Engineer: The target is a bacterial DUF2442 domain-containing protein.

Its sequence is: MNFQVRTPWIKATIVTPLENYRLQIVLETGQEMILDLTDVIGRKESYWRLKNPRYFRQAQIDSLGGIFWPEGEDLAPDGLKRYLAKD

The starting minibinder is: QEPPEYESTLTEKDFILLGKRALKRLGGLSKKEIDDMARKGVEAVMENPGLANAFVAMNLKIIREHDEKLLQ

A model of the two together, with the target as the first chain:
């Protein structure tokens, strides 16, 4: 059963892991973002696996349009801008 | 200024996933408790589809408040 809802986000469709805990994100609109997760990985204890580069590169898009990793770590789809790289 | 809102199509599985993500942020719950509570919350939406937008908003608020606190 499918539901039409109003959401405060545009879904991510492509995630490409980069060096130094960064992700390149493409949204449904074609807009691109570079995220830097260094700070959140250092602050959130449950994100310890993301420090391993081989695990970090397993980032995927979930059905909500956010980012997730196999062991359950996730970035909420409406909060990706929170992690925008500053350079 | 308020963020734009977008029309989105969500399945029952999407609601369960969103609920699990919010429950995980609350802390103190086992994986089984999270799974059970997420399914029960979504059963309410399945029985009353008019609750779908409220369900999304409530769970996003939980997630947003938790995630913003981490970066303070």
């Amino acid at each position: 059963m499918n539901f039409q809802v109003r959401t405060p986000w545009i879904k991510a469709t492509i995630v490409t892991p980069l060096e130094n805990y960064r992700l390149q994100i493409v949204l449904e609109t074609g807009q691109e973002m570079i995220l830097d997760l260094t700070d959140v990985i250092g602050r959130k204890e449950s994100y310890w696996r993301l420090k391993n580069p081989r695990y970090f590169r397993q980032a995927q898009i979930d059905s909500l349009g956010g980012i997730f990793w196999p062991e359950g770590e996730d970035l909420a789809p409406d909060g990706l801008k929170r992690y925008l790289a500053k350079d | 200024q308020e963020p734009p809102e977008y029309e989105s199509t969500l399945t029952e599985k999407d609601f369960i996933l969103l609920g699990k993500r919010a429950l995980k942020r609350l802390g103190g719950l086992s994986k089984k408790e999270i799974d059970d509570m997420a399914r029960k919350g979504v059963e309410a939406v399945m029985e009353n589809p008019g609750l779908a937008n409220a369900f999304v908003a409530m769970n996003l608020k939980i997630i947003r408040e938790h995630d913003e606190k981490l970066l303070q």

Analyst: All structures and binding outcomes here are computed predictions, and none is an experimental measurement.

Engineer: What does Glu5Leu do, in the binder's opening loop?

Analyst: Computed binding goes up, and this mutant becomes the incumbent. Glu5 forms a salt bridge with target Arg6. Leucine gives that up but still lies against Arg6 and also reaches target Pro8. The added nonpolar contact plausibly outweighs the charge pair.

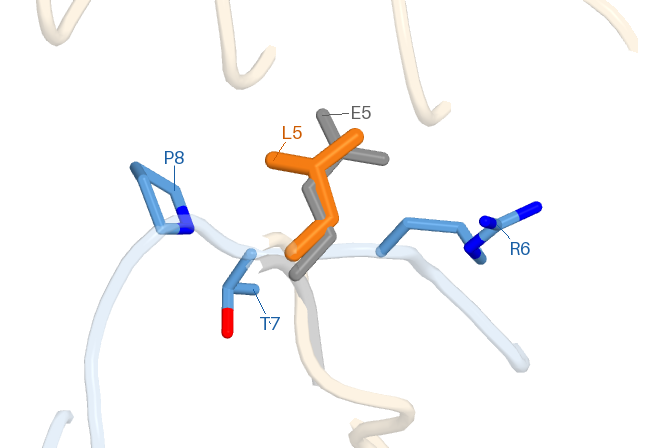
Glu5Leu is shown with the old side chain in gray, the new one in orange, and target Arg6, Thr7 and Pro8 in blue. These views use one predicted model apiece and draw its polar contacts as dashes; the text goes by what most predictions agree on, which may be fewer bonds.

Engineer: And Ser8Gln, in the binder's strand?

Analyst: It is predicted to be tolerated, with no gain, so Ser8 stays. Both residues make a backbone hydrogen bond with target Val5. Glutamine adds hydrogen bonds to target Thr7 and the Trp9 backbone, and touches Lys11. These may only repay the cost of taking polar groups out of water.

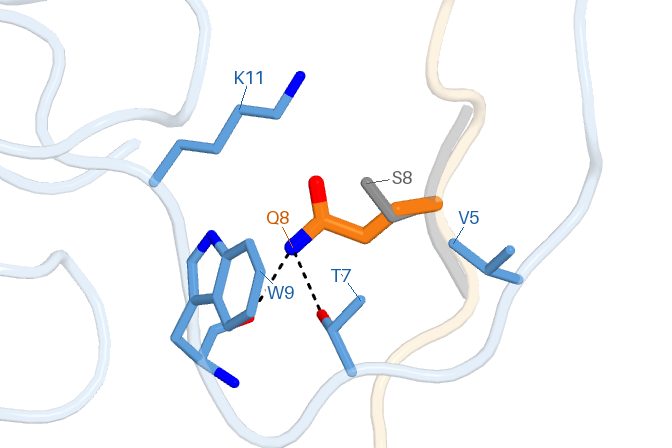
Ser8Gln is shown with target Val5, Thr7, Trp9 and Lys11.

Engineer: How does Asp14Trp fare, in the first helix?

Analyst: It badly underperforms the incumbent in silico. Asp14 hydrogen-bonds to target Ser63 and rests against Leu64. Tryptophan bonds to the Ser63 backbone and spreads onto target Thr7 and Trp9, but binder Asn53 loses its bond to the target Arg6 backbone, and binder Val56 leaves Trp9. The large ring seems to displace its neighbours.

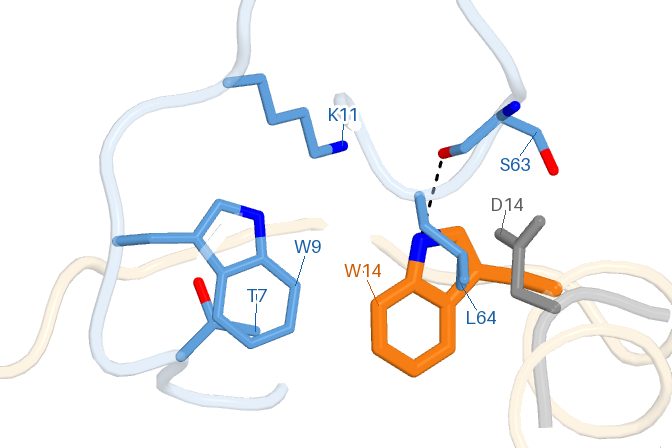
Asp14Trp appears among target Thr7, Trp9, Lys11, Ser63 and Leu64.

Engineer: What about Leu70Val, near the end of the third helix?

Analyst: This mutation is predicted to be advantageous, making Glu5Leu/Leu70Val the incumbent. Leucine and valine both lean on target Lys44, whose long side chain offers some nonpolar surface. The shorter residue is enough to reach it, though the contacts do not explain the gain.

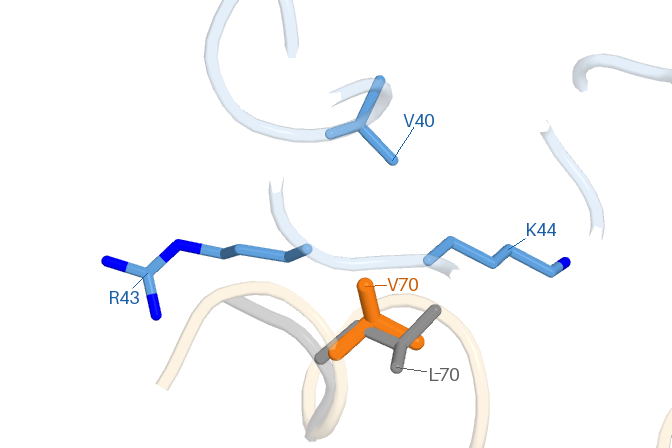
Leu70Val is drawn with target Val40, Arg43 and Lys44.

Engineer: What happens with Arg64Gly, in the same helix?

Analyst: Computed binding holds level, and the incumbent stands. Arginine's salt bridge with target Asp78 disappears, and glycine only grazes target Arg82. Binder Asp67 and Glu68 settle against Arg82, while binder Pro3 leaves target Pro8. Either the bridge is worth little or the new contacts offset its loss.

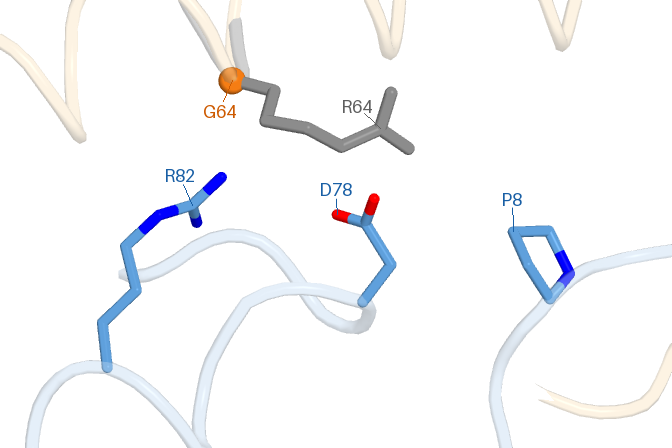
Arg64Gly is shown with target Pro8, Asp78 and Arg82.

Engineer: Back in the strand, what does Ser8Ala give?

Analyst: It ties with the incumbent in silico and is not kept. The hydrogen bond with target Val5 survives, since it runs between backbones, and binder Ala52 picks up a contact with target Phe3. The serine hydroxyl appears dispensable.

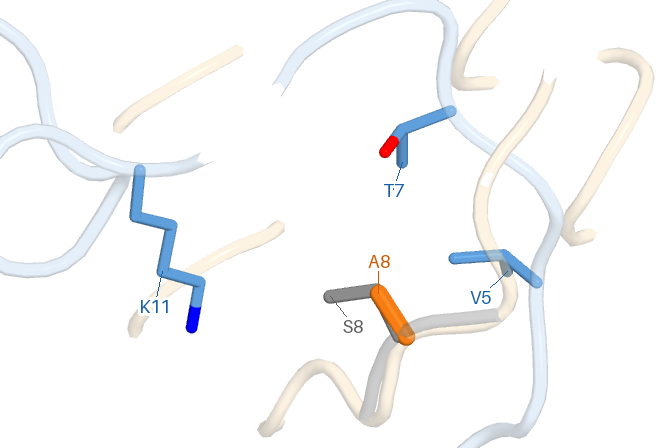
Ser8Ala appears with target Val5, Thr7 and Lys11.

Engineer: And Ser8Gln, now that the binder carries Val70?

Analyst: Again computed binding hardly moves, so serine remains. Glutamine keeps the backbone pairing with target Val5 and makes the same additions at Thr7, Trp9 and Lys11. With serine, alanine and glutamine all alike, this position probably contributes through its main chain.

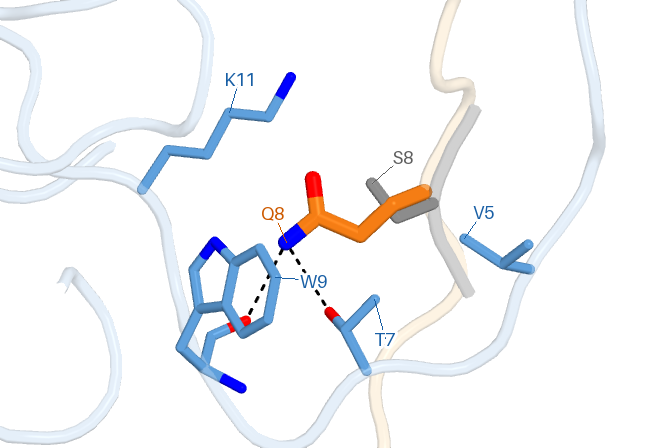
Ser8Gln is drawn beside target Val5, Thr7, Trp9 and Lys11.

Engineer: How does Leu60Val compare, in the third helix?

Analyst: It outperforms in silico, and the incumbent becomes Glu5Leu/Leu60Val/Leu70Val. Either side chain meets target Pro8, Trp9 and Asp78, so the differences lie elsewhere. Binder Thr9 gains a backbone hydrogen bond to target Lys11 and binder Phe15 reaches target Val5, while binder Glu12 and Val45 release target Met1 and Phe3, respectively. A smaller residue may let the binder seat itself better.

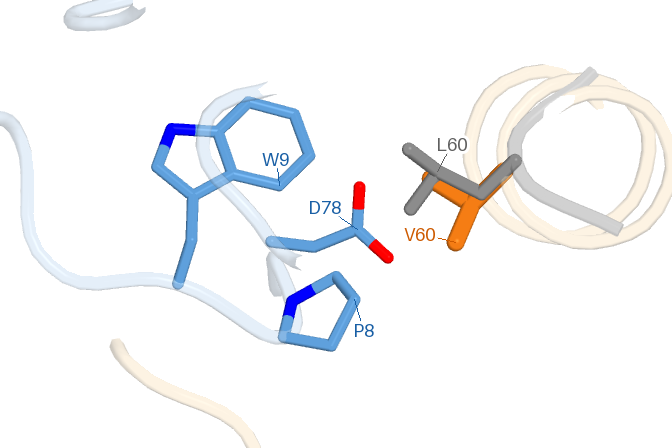
Leu60Val is shown with target Pro8, Trp9 and Asp78.

Engineer: What is the prediction for Leu17Pro, in the first helix?

Analyst: Computed binding goes down sharply. Leu17 lies against target Asp62 and Leu64, whereas proline holds no lasting contact, and binder Asp14 also slips off Leu64. Proline lacks the backbone hydrogen that a helix uses, so distortion may add to the loss of packing.

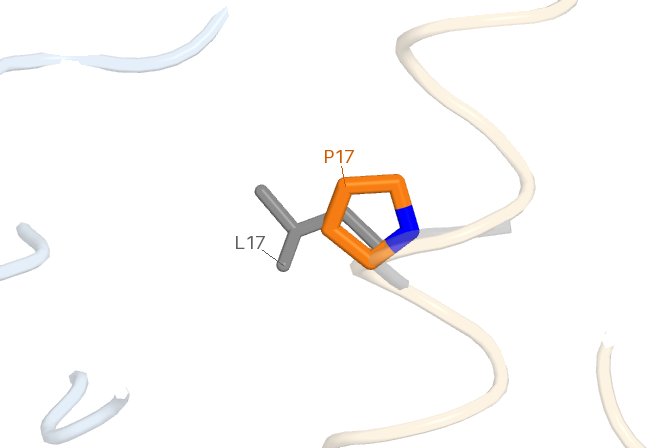
Leu17Pro is shown with the old binder laid onto the new pose and no target residue near enough to draw.

Engineer: And Leu17Arg?

Analyst: That too is predicted to be severely damaging, so Leu17 stays. Arginine finds no stable partner, and binder Asp14 again loses target Leu64. Because arginine suits helices well, the likelier common cause is the removal of leucine's hydrophobic fit beside Leu64.

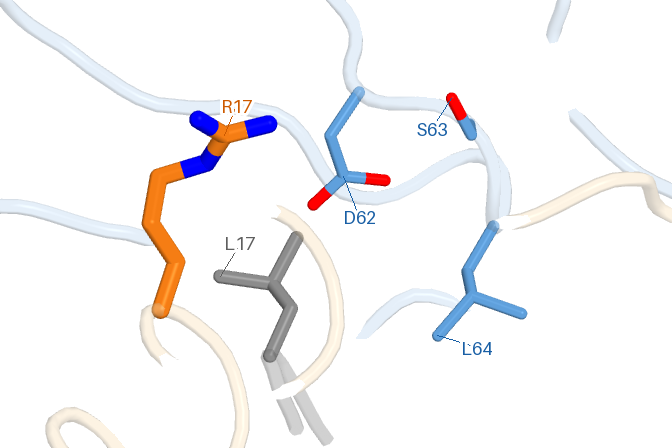
Leu17Arg appears with target Asp62, Ser63 and Leu64.

Engineer: What does Asp67Trp do, in the third helix?

Analyst: It falls far behind the incumbent in silico. Asp67 only brushes target Lys44, Ala76, Arg82 and Tyr83, while tryptophan presses into target Val40, Lys44, Tyr47 and Leu75. Some contacts form elsewhere, but binder Glu68 loses its salt bridge with target Arg82, and binder Phe15 and Pro49 come off target Val5 and Phe3. Making room for the ring seems to disturb even distant parts of the interface.

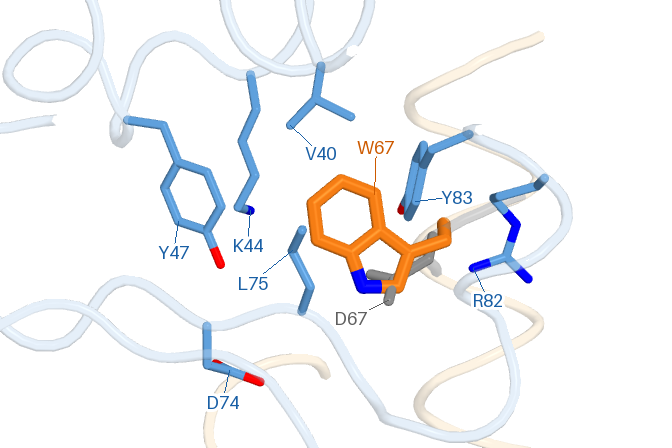
Asp67Trp is drawn among target residues including Val40, Lys44, Tyr47, Leu75 and Arg82.

Engineer: What about Arg25Lys, in the first helix?

Analyst: Computed binding drops steeply. Arg25 forms a salt bridge with target Asp74 while sitting near the positive charge of target Lys44. Lysine keeps that unfavourable neighbour and loses the bridge, and new contacts from binder Leu10 and Arg21 do not compensate. Arginine's longer reach and broad charged tip probably matter here.

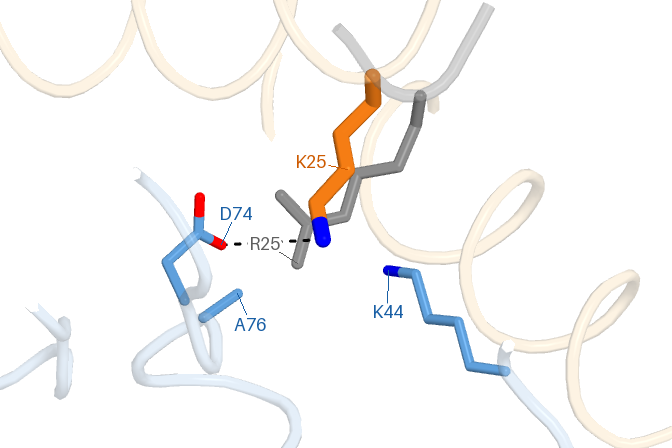
Arg25Lys is shown with target Lys44, Asp74 and Ala76.

Engineer: How does Asp67Gln turn out?

Analyst: It is predicted to be highly damaging. Glutamine replaces aspartate's glancing contacts with hydrogen bonds to target Tyr83 and the Gly79 backbone, and lies along Arg82, so the contacts do not explain the drop. Both mutations at this position remove a negative charge near target Lys44 and Arg82, which suggests that aspartate helps through attraction at a distance.

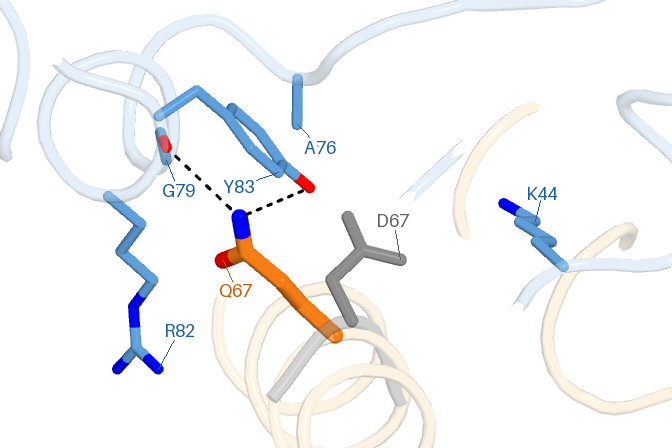
Asp67Gln appears with target Lys44, Ala76, Gly79, Arg82 and Tyr83.

Engineer: And Arg64Phe, a turn earlier in that helix?

Analyst: The mutant is level with the incumbent in silico and is not adopted. In this background Arg64 merely skims target Asp78 and Arg82, as does phenylalanine. Binder Val56 and Leu71 lose touch with target Trp9 and Tyr83 at no evident cost. Together with glycine, this points to a permissive position.

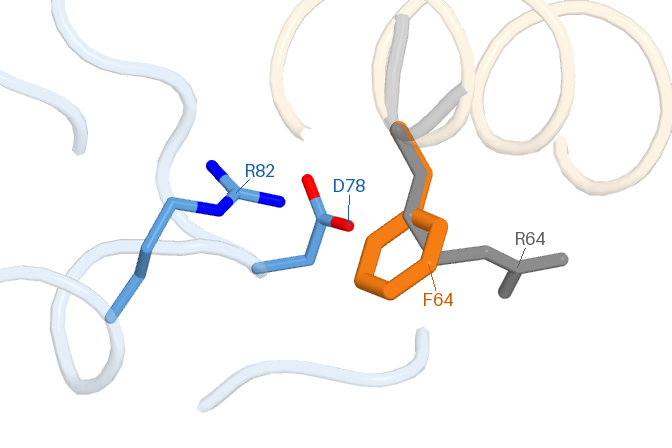
Arg64Phe is drawn with target Asp78 and Arg82.

Engineer: What happens with Val56Ala, also in the third helix?

Analyst: Computed binding goes down, so valine stays. Val56 rests on target Trp9, and alanine keeps no consistent contact. Around target Phe3, binder Val45 and Ala52 come into contact as Met46 drops out. Alanine is probably too short to cover the tryptophan.

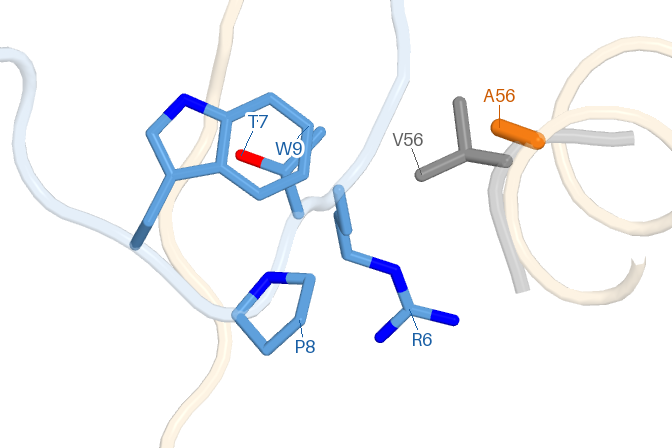
Val56Ala is shown with target Arg6, Thr7, Pro8 and Trp9.

Engineer: How about Leu71Met, at that helix's end?

Analyst: It is predicted to be tolerated without benefit, leaving the incumbent in place. Leu71 nestles against target Val40, Arg82 and Tyr83. Methionine keeps these and extends to Asp39 and Arg43, but binder Glu68 loses its salt bridge with target Arg82. The gain and loss may cancel.

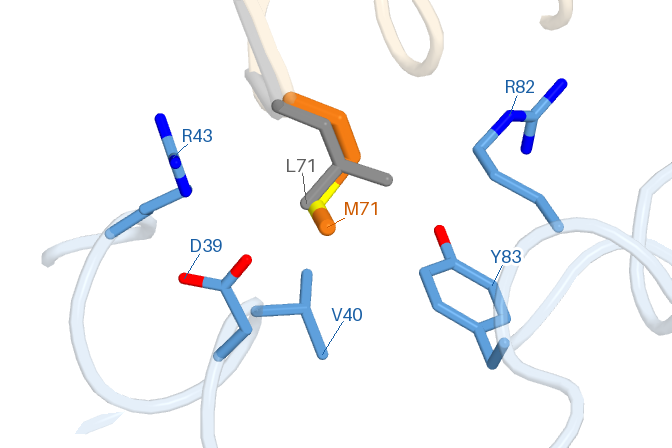
Leu71Met appears among target Asp39, Val40, Arg43, Arg82 and Tyr83.

Engineer: What does Tyr6Arg give, in the strand?

Analyst: This mutant underperforms in silico. Tyr6 pairs its backbone with target Thr7 and lies across Pro8, Trp9 and Ile10. Arginine preserves the pairing but, of that patch, touches only Ile10, and binder Thr9 loses its bond to target Lys11. An aromatic ring seems the better match for this nonpolar surface.

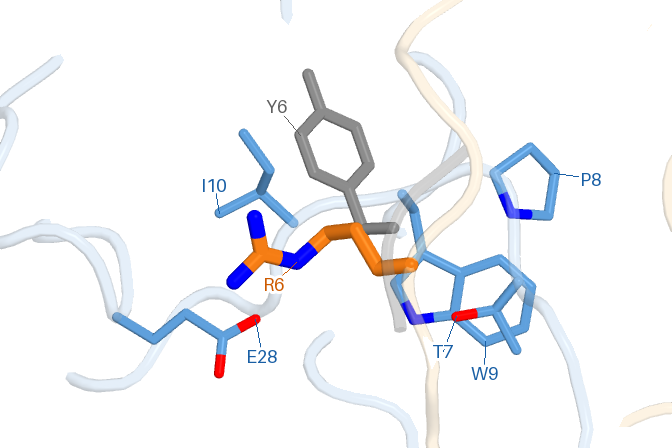
Tyr6Arg is drawn with target Thr7, Pro8, Trp9, Ile10 and Glu28.

Engineer: And Thr11Ser, further along the strand?

Analyst: Computed binding is essentially unchanged, and Thr11 stays. Both residues make only faint contact with target Met1 and Asn2, so threonine's methyl group likely does little. Binder Glu12 regains a backbone bond with Met1, with no clear benefit.

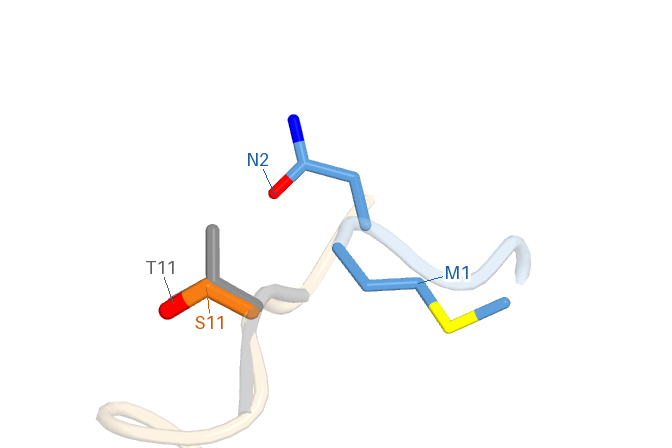
Thr11Ser is shown with target Met1 and Asn2.

Engineer: What about Pro4Glu, in the opening loop?

Analyst: It is predicted to be neutral and is not carried forward. Proline and glutamate alike sit at the fringe of target Thr7 and Pro8, apparently too loosely engaged for their different chemistry to matter.

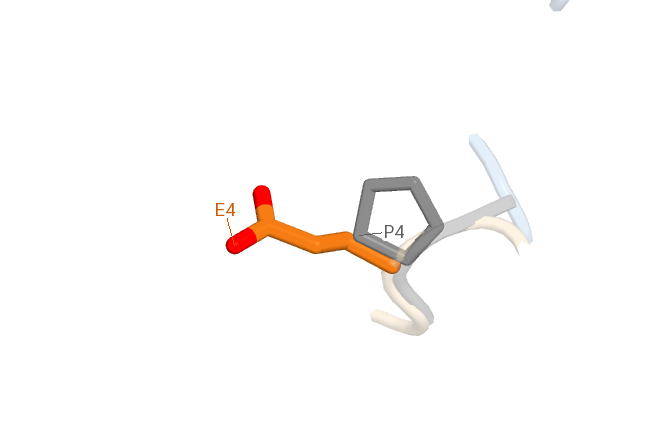
Pro4Glu is shown with no target residue close enough to draw.

Engineer: Which design is best overall?

Analyst: Glu5Leu/Leu60Val/Leu70Val, which far outperforms the starting design in silico and has a confidently predicted interface.

Its sequence is: QEPPLYESTLTEKDFILLGKRALKRLGGLSKKEIDDMARKGVEAVMENPGLANAFVAMNVKIIREHDEKVLQ

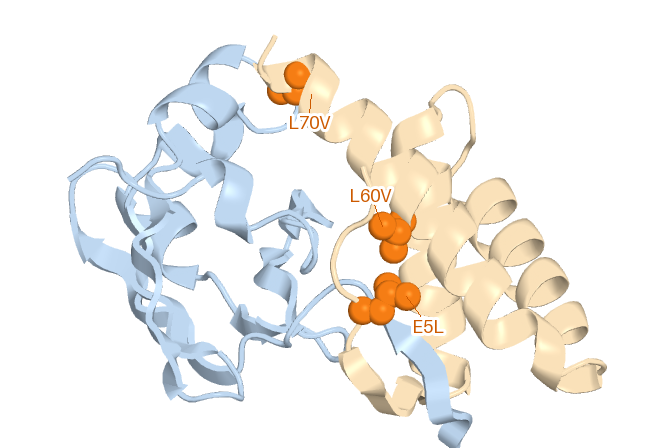
The whole final complex shows the target in pale blue and the binder in pale orange, with the side chains of Glu5Leu/Leu60Val/Leu70Val as orange spheres.

Engineer: So what does this target want from a binder?

Analyst: The predictions favour a strand whose backbone pairs with target Phe3, Val5 and Thr7 through binder positions 10, 8 and 6. They also favour nonpolar cover around target Pro8 and Trp9, supplied by leucine at binder position 5, tyrosine at 6, and valine at 56 and 60. Size matters in both directions, as valine is preferred over alanine at 56 and over leucine at 60.

On the first helix, they favour compact Asp14 beside target Ser63, hydrophobic Leu17 against target Leu64, and Arg25 paired with target Asp74. Binder Arg21 and Lys24 also bridge to Asp74, though no mutant tests them. Near the binder's end, the preferences are aspartate at 67, valine at 70, and leucine or methionine at 71. Binder positions 4, 8, 11 and 64 accept the substitutions tried.

The predictions argue against tryptophan at 14 or 67, removing the charge at 67, proline or arginine at 17, arginine at 6, and lysine at 25. Extra contacts alone are a poor guide, since several mutants gain them while computed binding stays level or falls.